Shaping a minibinder against BDNF

Brain-derived neurotrophic factor (BDNF) is a secreted protein that supports the survival of neurons. The target here comes from the chicken precursor form.

The binding site consists mostly of strands, which present aromatic residues such as W19, Y52 and W100, aliphatic ones such as V44 and L49, and the charged R88. A loop adds P45 and K46.

Target sequence: HSDPARRGELSVCDSTSEWVTAAEKKTAVDMSGATVTVLEKVPVPKGQLKQYFYETKCNPKGYTKEGCRGIDKRHWNSQCRTTQSYVRALTMDNKKRVGWRFIRIDTSCVCTLTIKRGR

Starting binder, a helical protein of 89 residues: SYKNMSDEQIMEELLREVIKFADRVKKEYGGKLSESEVKQMILNKLKELIATDPRYRKLNFTEKEMDIFVMYVYAIVMEGNVEEYLKIQ

Backbone model:
Amino acid sequence: HSDPARRGELSVCDSTSEWVTAAEKKTAVDMSGATVTVLEKVPVPKGQLKQYFYETKCNPKGYTKEGCRGIDKRHWNSQCRTTQSYVRALTMDNKKRVGWRFIRIDTSCVCTLTIKRGR
Amino acid sequence: SYKNMSDEQIMEELLREVIKFADRVKKEYGGKLSESEVKQMILNKLKELIATDPRYRKLNFTEKEMDIFVMYVYAIVMEGNVEEYLKIQ
């Protein structure tokens, strides 16, 4: 029983996760900053494997949309922000070249703090 | 005498076997191996399965298709979340 809430632990930022297909994503930004097409299917014999991406972002309807949980608001401004990481995907560039490239996807929701001045 | 599996079912079975192998490699070696070492182990397993099972052999993988398949498995298991991937099966 290591459920964080049962141990009195709460997430500082509310997040949501979902599987996103290549068809839903369509395009993405690679490591060079270029827009690439994300291929819906990966070609293998007698069929095609689909590409899926597990994305995690800040919950726009969560309690932490206005600020991080557990932060002393007298001294800190806080904001939960979605961050991105690179994942490998089979893609096509603007010259129709197919290849494995790293693309950015949403992977976390992180609290950022700035100090309140004069308070 | 056996279950007649469609080619799609055969590919799914092969994928499941290779994912299981890759997951064992991840758990046993825990990042002690480089990307190229893990990919080579996955490729060797794929070649072994093709060599020993006529159903997989009949799929007629090209070298390029093997490389694509290996990277697909690697990305799911080593760079992604294999437990979450298995949930959508």

All structures and binding effects described here come from computation, not measurement. Each round makes replacements in the parent, the best design so far.

What happens with E65I and I68L? In the binder's third helix, E65 rests against the target's P45 and I68 against its P43. The pair is predicted to be harmful. I65 adds target V44 and L68 adds target W100, but binder F69 loses its hold on V44, and binder K39 approaches the target's similarly charged R88. Those side effects may outweigh the gains.

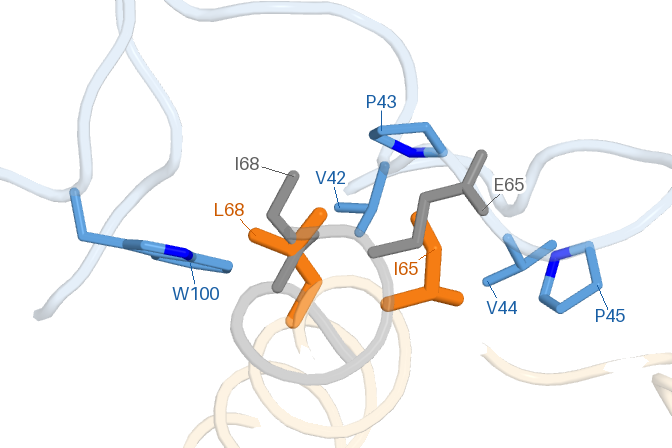
E65I and I68L near target P43, V44, P45 and W100, with old side chains gray, new ones orange and target residues blue. Throughout, dashed lines are the polar contacts of just the one model drawn; the text goes by what most predictions agree on, which may be fewer bonds.

How does N81P fare, at a binder loop position with no steady target contact? It is predicted to be harmless but no real gain, so the parent stays. P81 reaches the target's Y54, apparently to little effect.

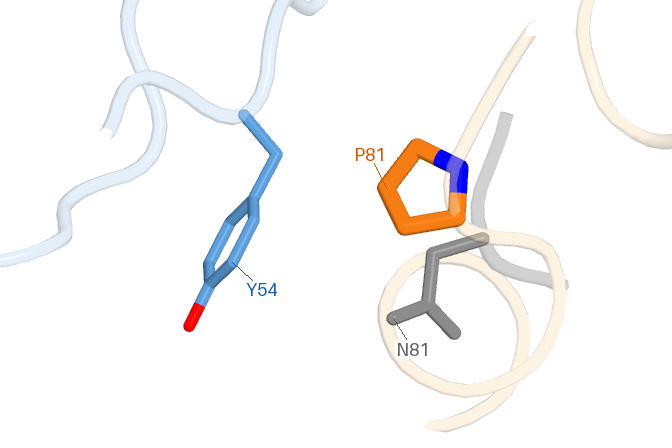
N81P beside target Y54.

What about E65W with Y72W? E65 touches target P45, while Y72, also in the third helix, lies against target V42, L49 and W100 and hydrogen bonds to the K50 backbone. This is expected to reduce affinity sharply. No reliable binding arrangement emerges, perhaps because the bulky rings cannot both fit.

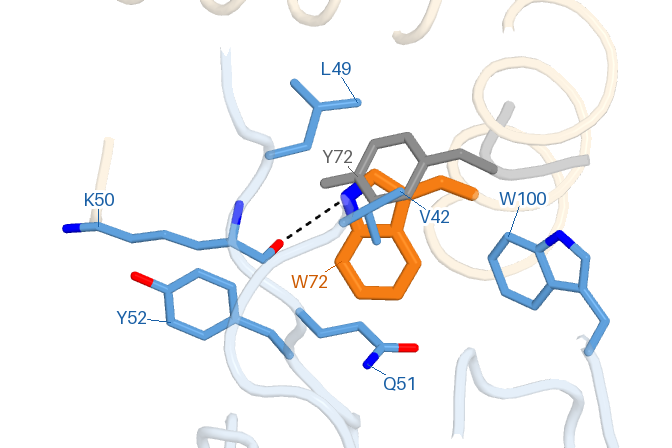
Y72W among target V42, L49, K50 and W100.

How do F69M and M71L play out? From the third helix, F69 meets target V44, and M71 meets target R88 and W100. The combination is computed to be very unfavorable. The binder's placement becomes uncertain, so contacts offer no explanation.

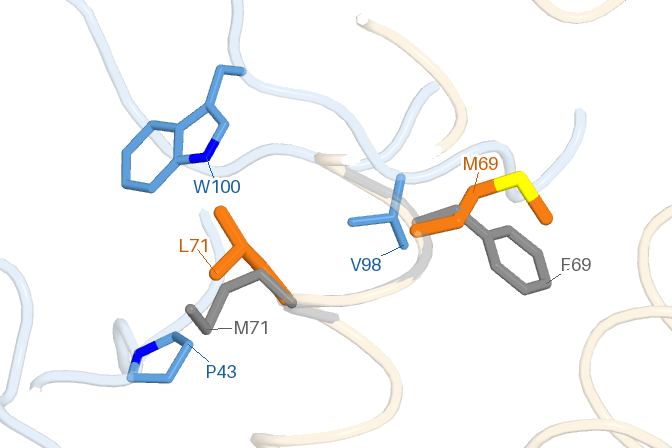
F69M and M71L near target P43, V98 and W100, with the old binder overlaid on the new pose.

What follows from D7P and P54S? D7, in the first helix, forms a salt bridge with target K46, while the binder's loop residue P54 has no steady partner. Together they are predicted to be harmful. P7 still touches K46 without the charge pairing, S54 makes no steady contact, and binder F69 leaves target V44. The cause is not isolated.

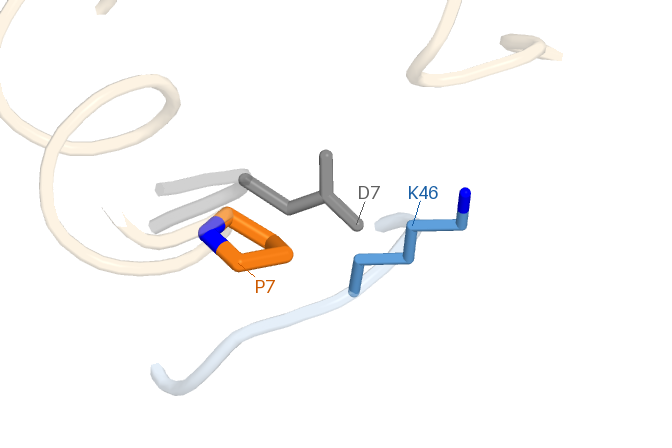
D7P beside target K46.

And D7E with F61M? D7 pairs with target K46, and F61, in a binder loop, leans on target P45. A large loss of affinity is expected. The complex cannot be modelled with confidence, so keeping the negative charge seems insufficient to preserve it.

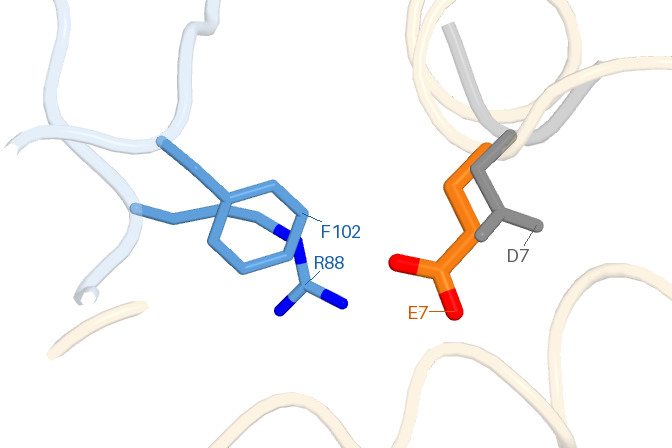
D7E near target R88 and F102, with the old binder overlaid on the new pose.

What if D7E comes with M71A, changing the partners of target K46 and of target R88 and W100? This is computed to be unfavorable. The binder sits differently, with E7 against target F102 and A71 just grazing target L49. Shortening methionine may remove an anchor, though either replacement could be responsible.

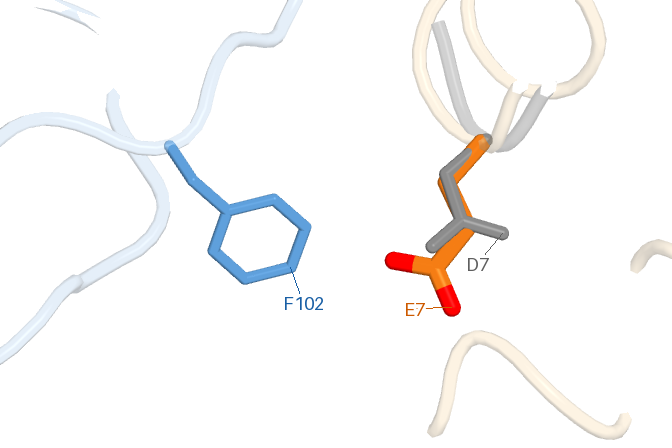
D7E near target F102, with the old binder overlaid on the new pose.

Where do M11V and Y85L lead? M11, in the first helix, covers target V44 and P45, while Y85, in the fourth, only brushes target W19. They are expected to reduce affinity. L85 settles against target W19 and Y52, but V11 touches target L49 instead of its former partners, possibly for lack of reach.

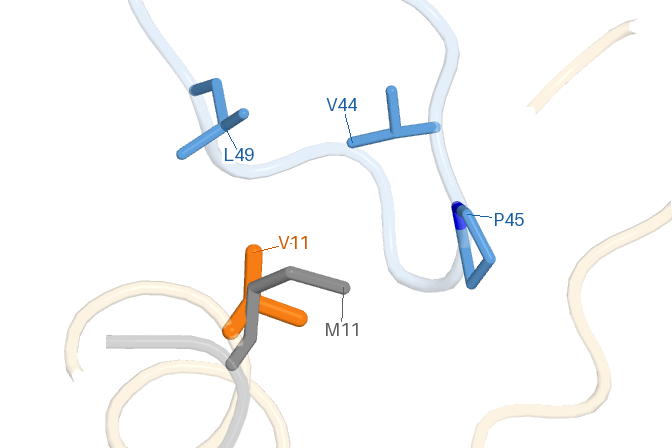
M11V near target V44, P45 and L49.

What do D7W and F61W do, replacing the salt bridge to target K46 and the ring on target P45? They are predicted to be helpful, and both enter the new parent. W7 lies along K46, W61 spans target V44 and P45, and binder I68 gains target W100. Broader nonpolar coverage is a plausible reason.

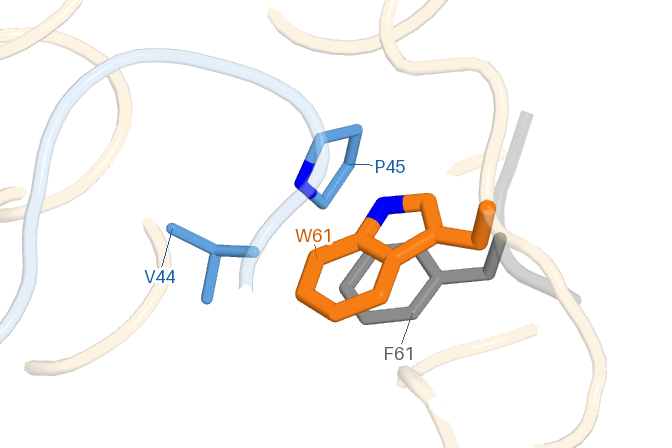
F61W beside target V44 and P45.

How about Y85F, where the parent's tyrosine now rests on target W19? It is expected to enhance affinity and is carried forward. F85 contacts both W19 and target Y52, and binder I76 also reaches W19. Without its hydroxyl, the ring probably fits this aromatic patch more comfortably.

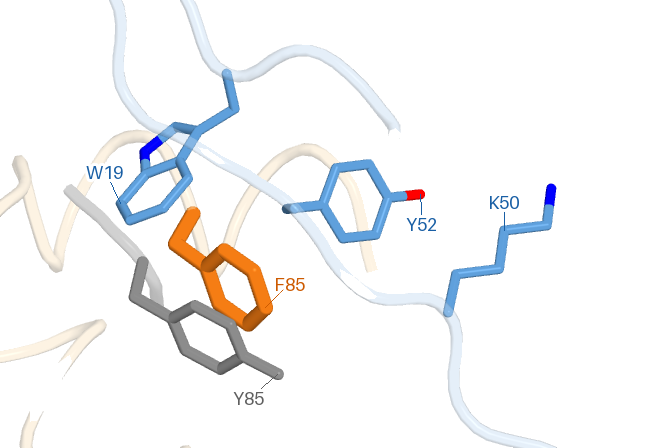
Y85F near target W19, K50 and Y52.

What comes of I68L with M71A? I68 touches target P43, L90 and W100, and M71 touches target R88 and W100. The result is computed to be unfavorable. L68 loses L90 and A71 loses R88, suggesting that the third helix fills this surface less completely.

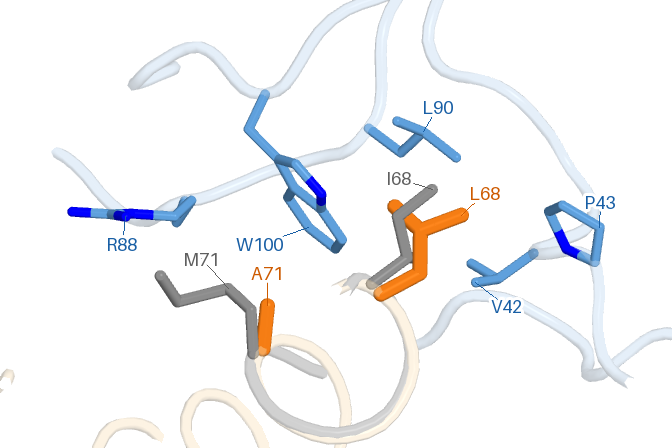
I68L and M71A near target P43, R88, L90 and W100.

How does the binder take W61Y and Y72F? W61 covers target V44 and P45. Y72 touches target V42, Q51 and W100 and hydrogen bonds to the target backbone at K50 and Y52. The pair is predicted to be very harmful. No dependable pose results. Phenylalanine lacks the hydroxyl for those bonds, which may contribute.

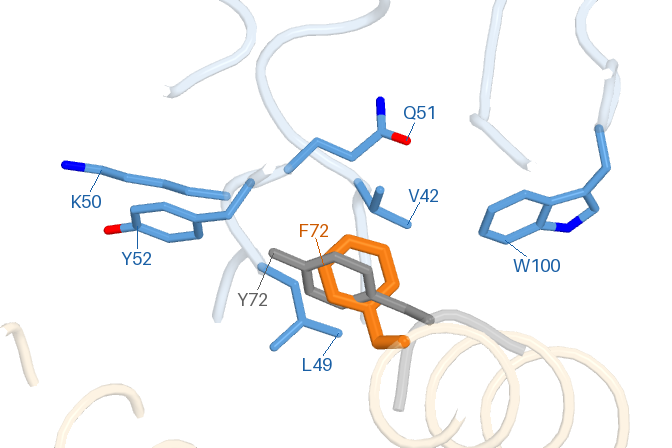
Y72F among target V42, K50, Q51, Y52 and W100.

What about E79Q with N81P? E79, in the third helix, touches target V87, while N81 now meets target Y54 and hydrogen bonds through its backbone to target W19. This is computed to be slightly favorable and becomes the parent. P81 keeps the same contacts, whereas Q79 adds target W19, F53 and a hydrogen bond to the Y54 backbone. A neutral amide may suit these largely nonpolar surroundings, although E79Q is not tested alone.

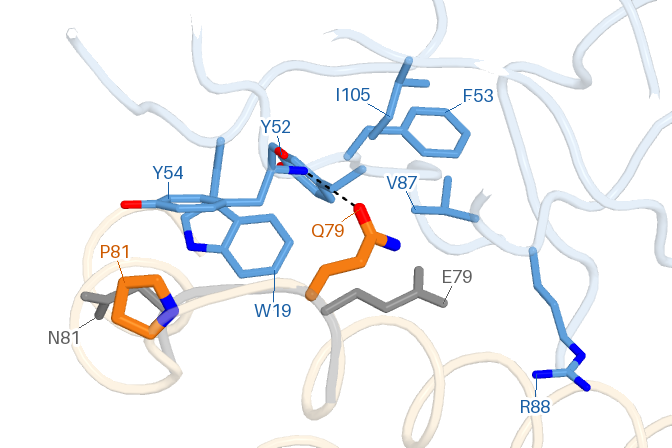
E79Q and N81P near target W19, F53, Y54 and V87.

What does W7T change, given that W7 lies against target K46? It is predicted to be harmless, leaving things about level, and the parent keeps W7. T7 only skims target P45 and K46. The large ring seems dispensable, hinting that F61W mattered more in their shared round.

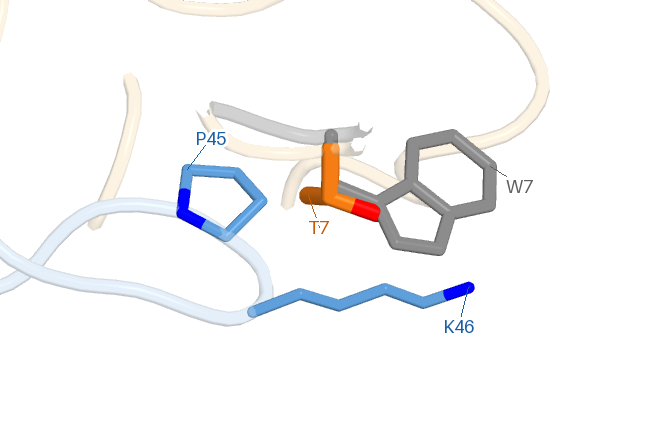
W7T beside target P45 and K46.

How do Q79E and F85Y fare together? Q79 engages target W19, F53, V87 and the Y54 backbone, and F85 engages target W19 and Y52. They are expected to reduce affinity greatly. E79 trades those contacts for a salt bridge with target R88, which binder E35 loses, and Y85 lets go of Y52. Added polarity probably loosens the grip around W19.

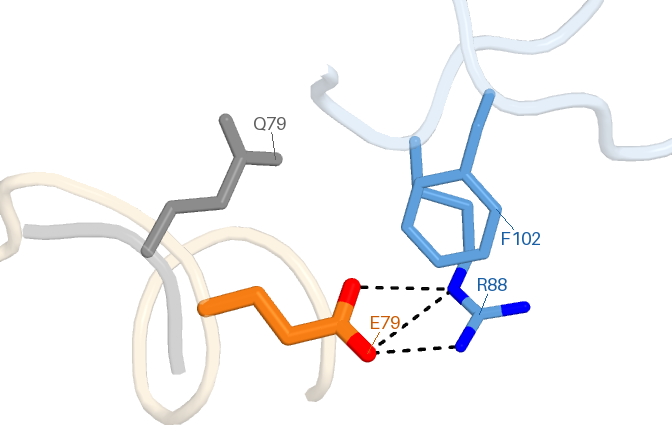
Q79E near target R88 and F102, with the old binder overlaid on the new pose.

What happens with P81W and F85V? P81 touches target Y54 and bonds through its backbone to target W19, while F85 lies on W19 and target Y52. The pair is computed to be strongly unfavorable. W81 spreads over target W19, F53, Y54, V87 and I105 but loses the hydrogen bond, and V85 loses Y52. Binder I76 and Q79 also leave W19, suggesting a disturbed fit.

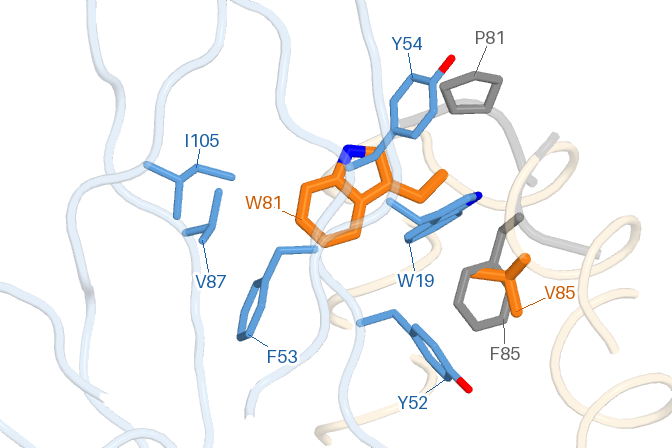
P81W and F85V near target W19, Y52, F53 and Y54, with the old binder overlaid on the new pose.

And Y72V with F85W? Y72 contacts target V42, L49 and K50, bonding to the K50 backbone, and F85 contacts target W19 and Y52. These replacements are predicted to be highly harmful. W85 keeps both partners, while V72 loses K50 and the hydrogen bond. That loss is a likely cause, though the larger ring could also contribute.

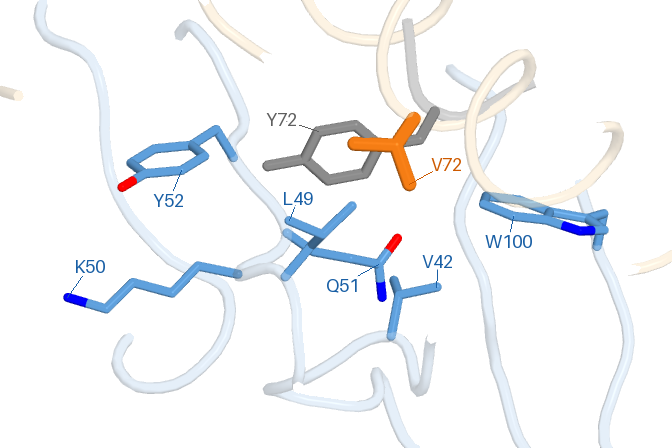
Y72V among target V42, L49 and K50.

What does W61Y do alone, where tryptophan rests on target P45? It is expected to reduce affinity. Y61 still touches P45, but binder L59 leaves it, and binder L15 and F69 leave target L49. The larger ring may help position these other residues.

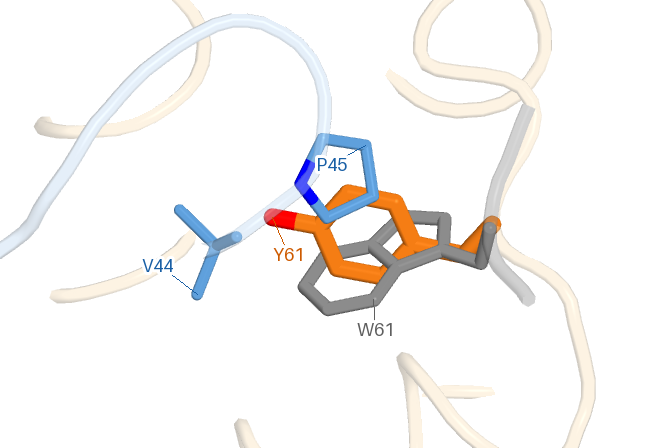
W61Y beside target V44 and P45.

The best design carries D7W, F61W, E79Q, N81P and Y85F. It is predicted to be far better than the start, with a confidently modelled interface.

Its sequence: SYKNMSWEQIMEELLREVIKFADRVKKEYGGKLSESEVKQMILNKLKELIATDPRYRKLNWTEKEMDIFVMYVYAIVMQGPVEEFLKIQ

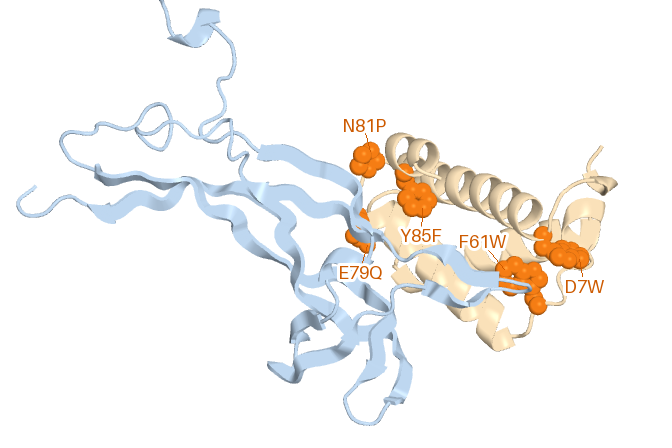
The final complex, with the target pale blue, the binder pale orange and side chains that differ from the start as orange spheres.

The predictions favor a binder that covers two nonpolar patches and hydrogen bonds to the target backbone. Around target V44 and P45, they favor tryptophan at binder position 61, supported by M11, while position 7 accepts either tryptophan or threonine. Around target W19 and Y52, they favor phenylalanine at binder position 85, flanked by I76 and I88, with a neutral Q79 and a compact residue at 81 whose backbone can bond to W19.

Along the third helix, they favor keeping Y72 bonded to the target's K50 backbone, I68 on its P43, and the long M71 across its R88 and W100. Every variant changing these does worse, though always with two replacements at once. The predictions argue against shortening these side chains, using tyrosine at 61, restoring charge at 79 together with a hydroxyl at 85, or adding bulk at the cost of backbone hydrogen bonds.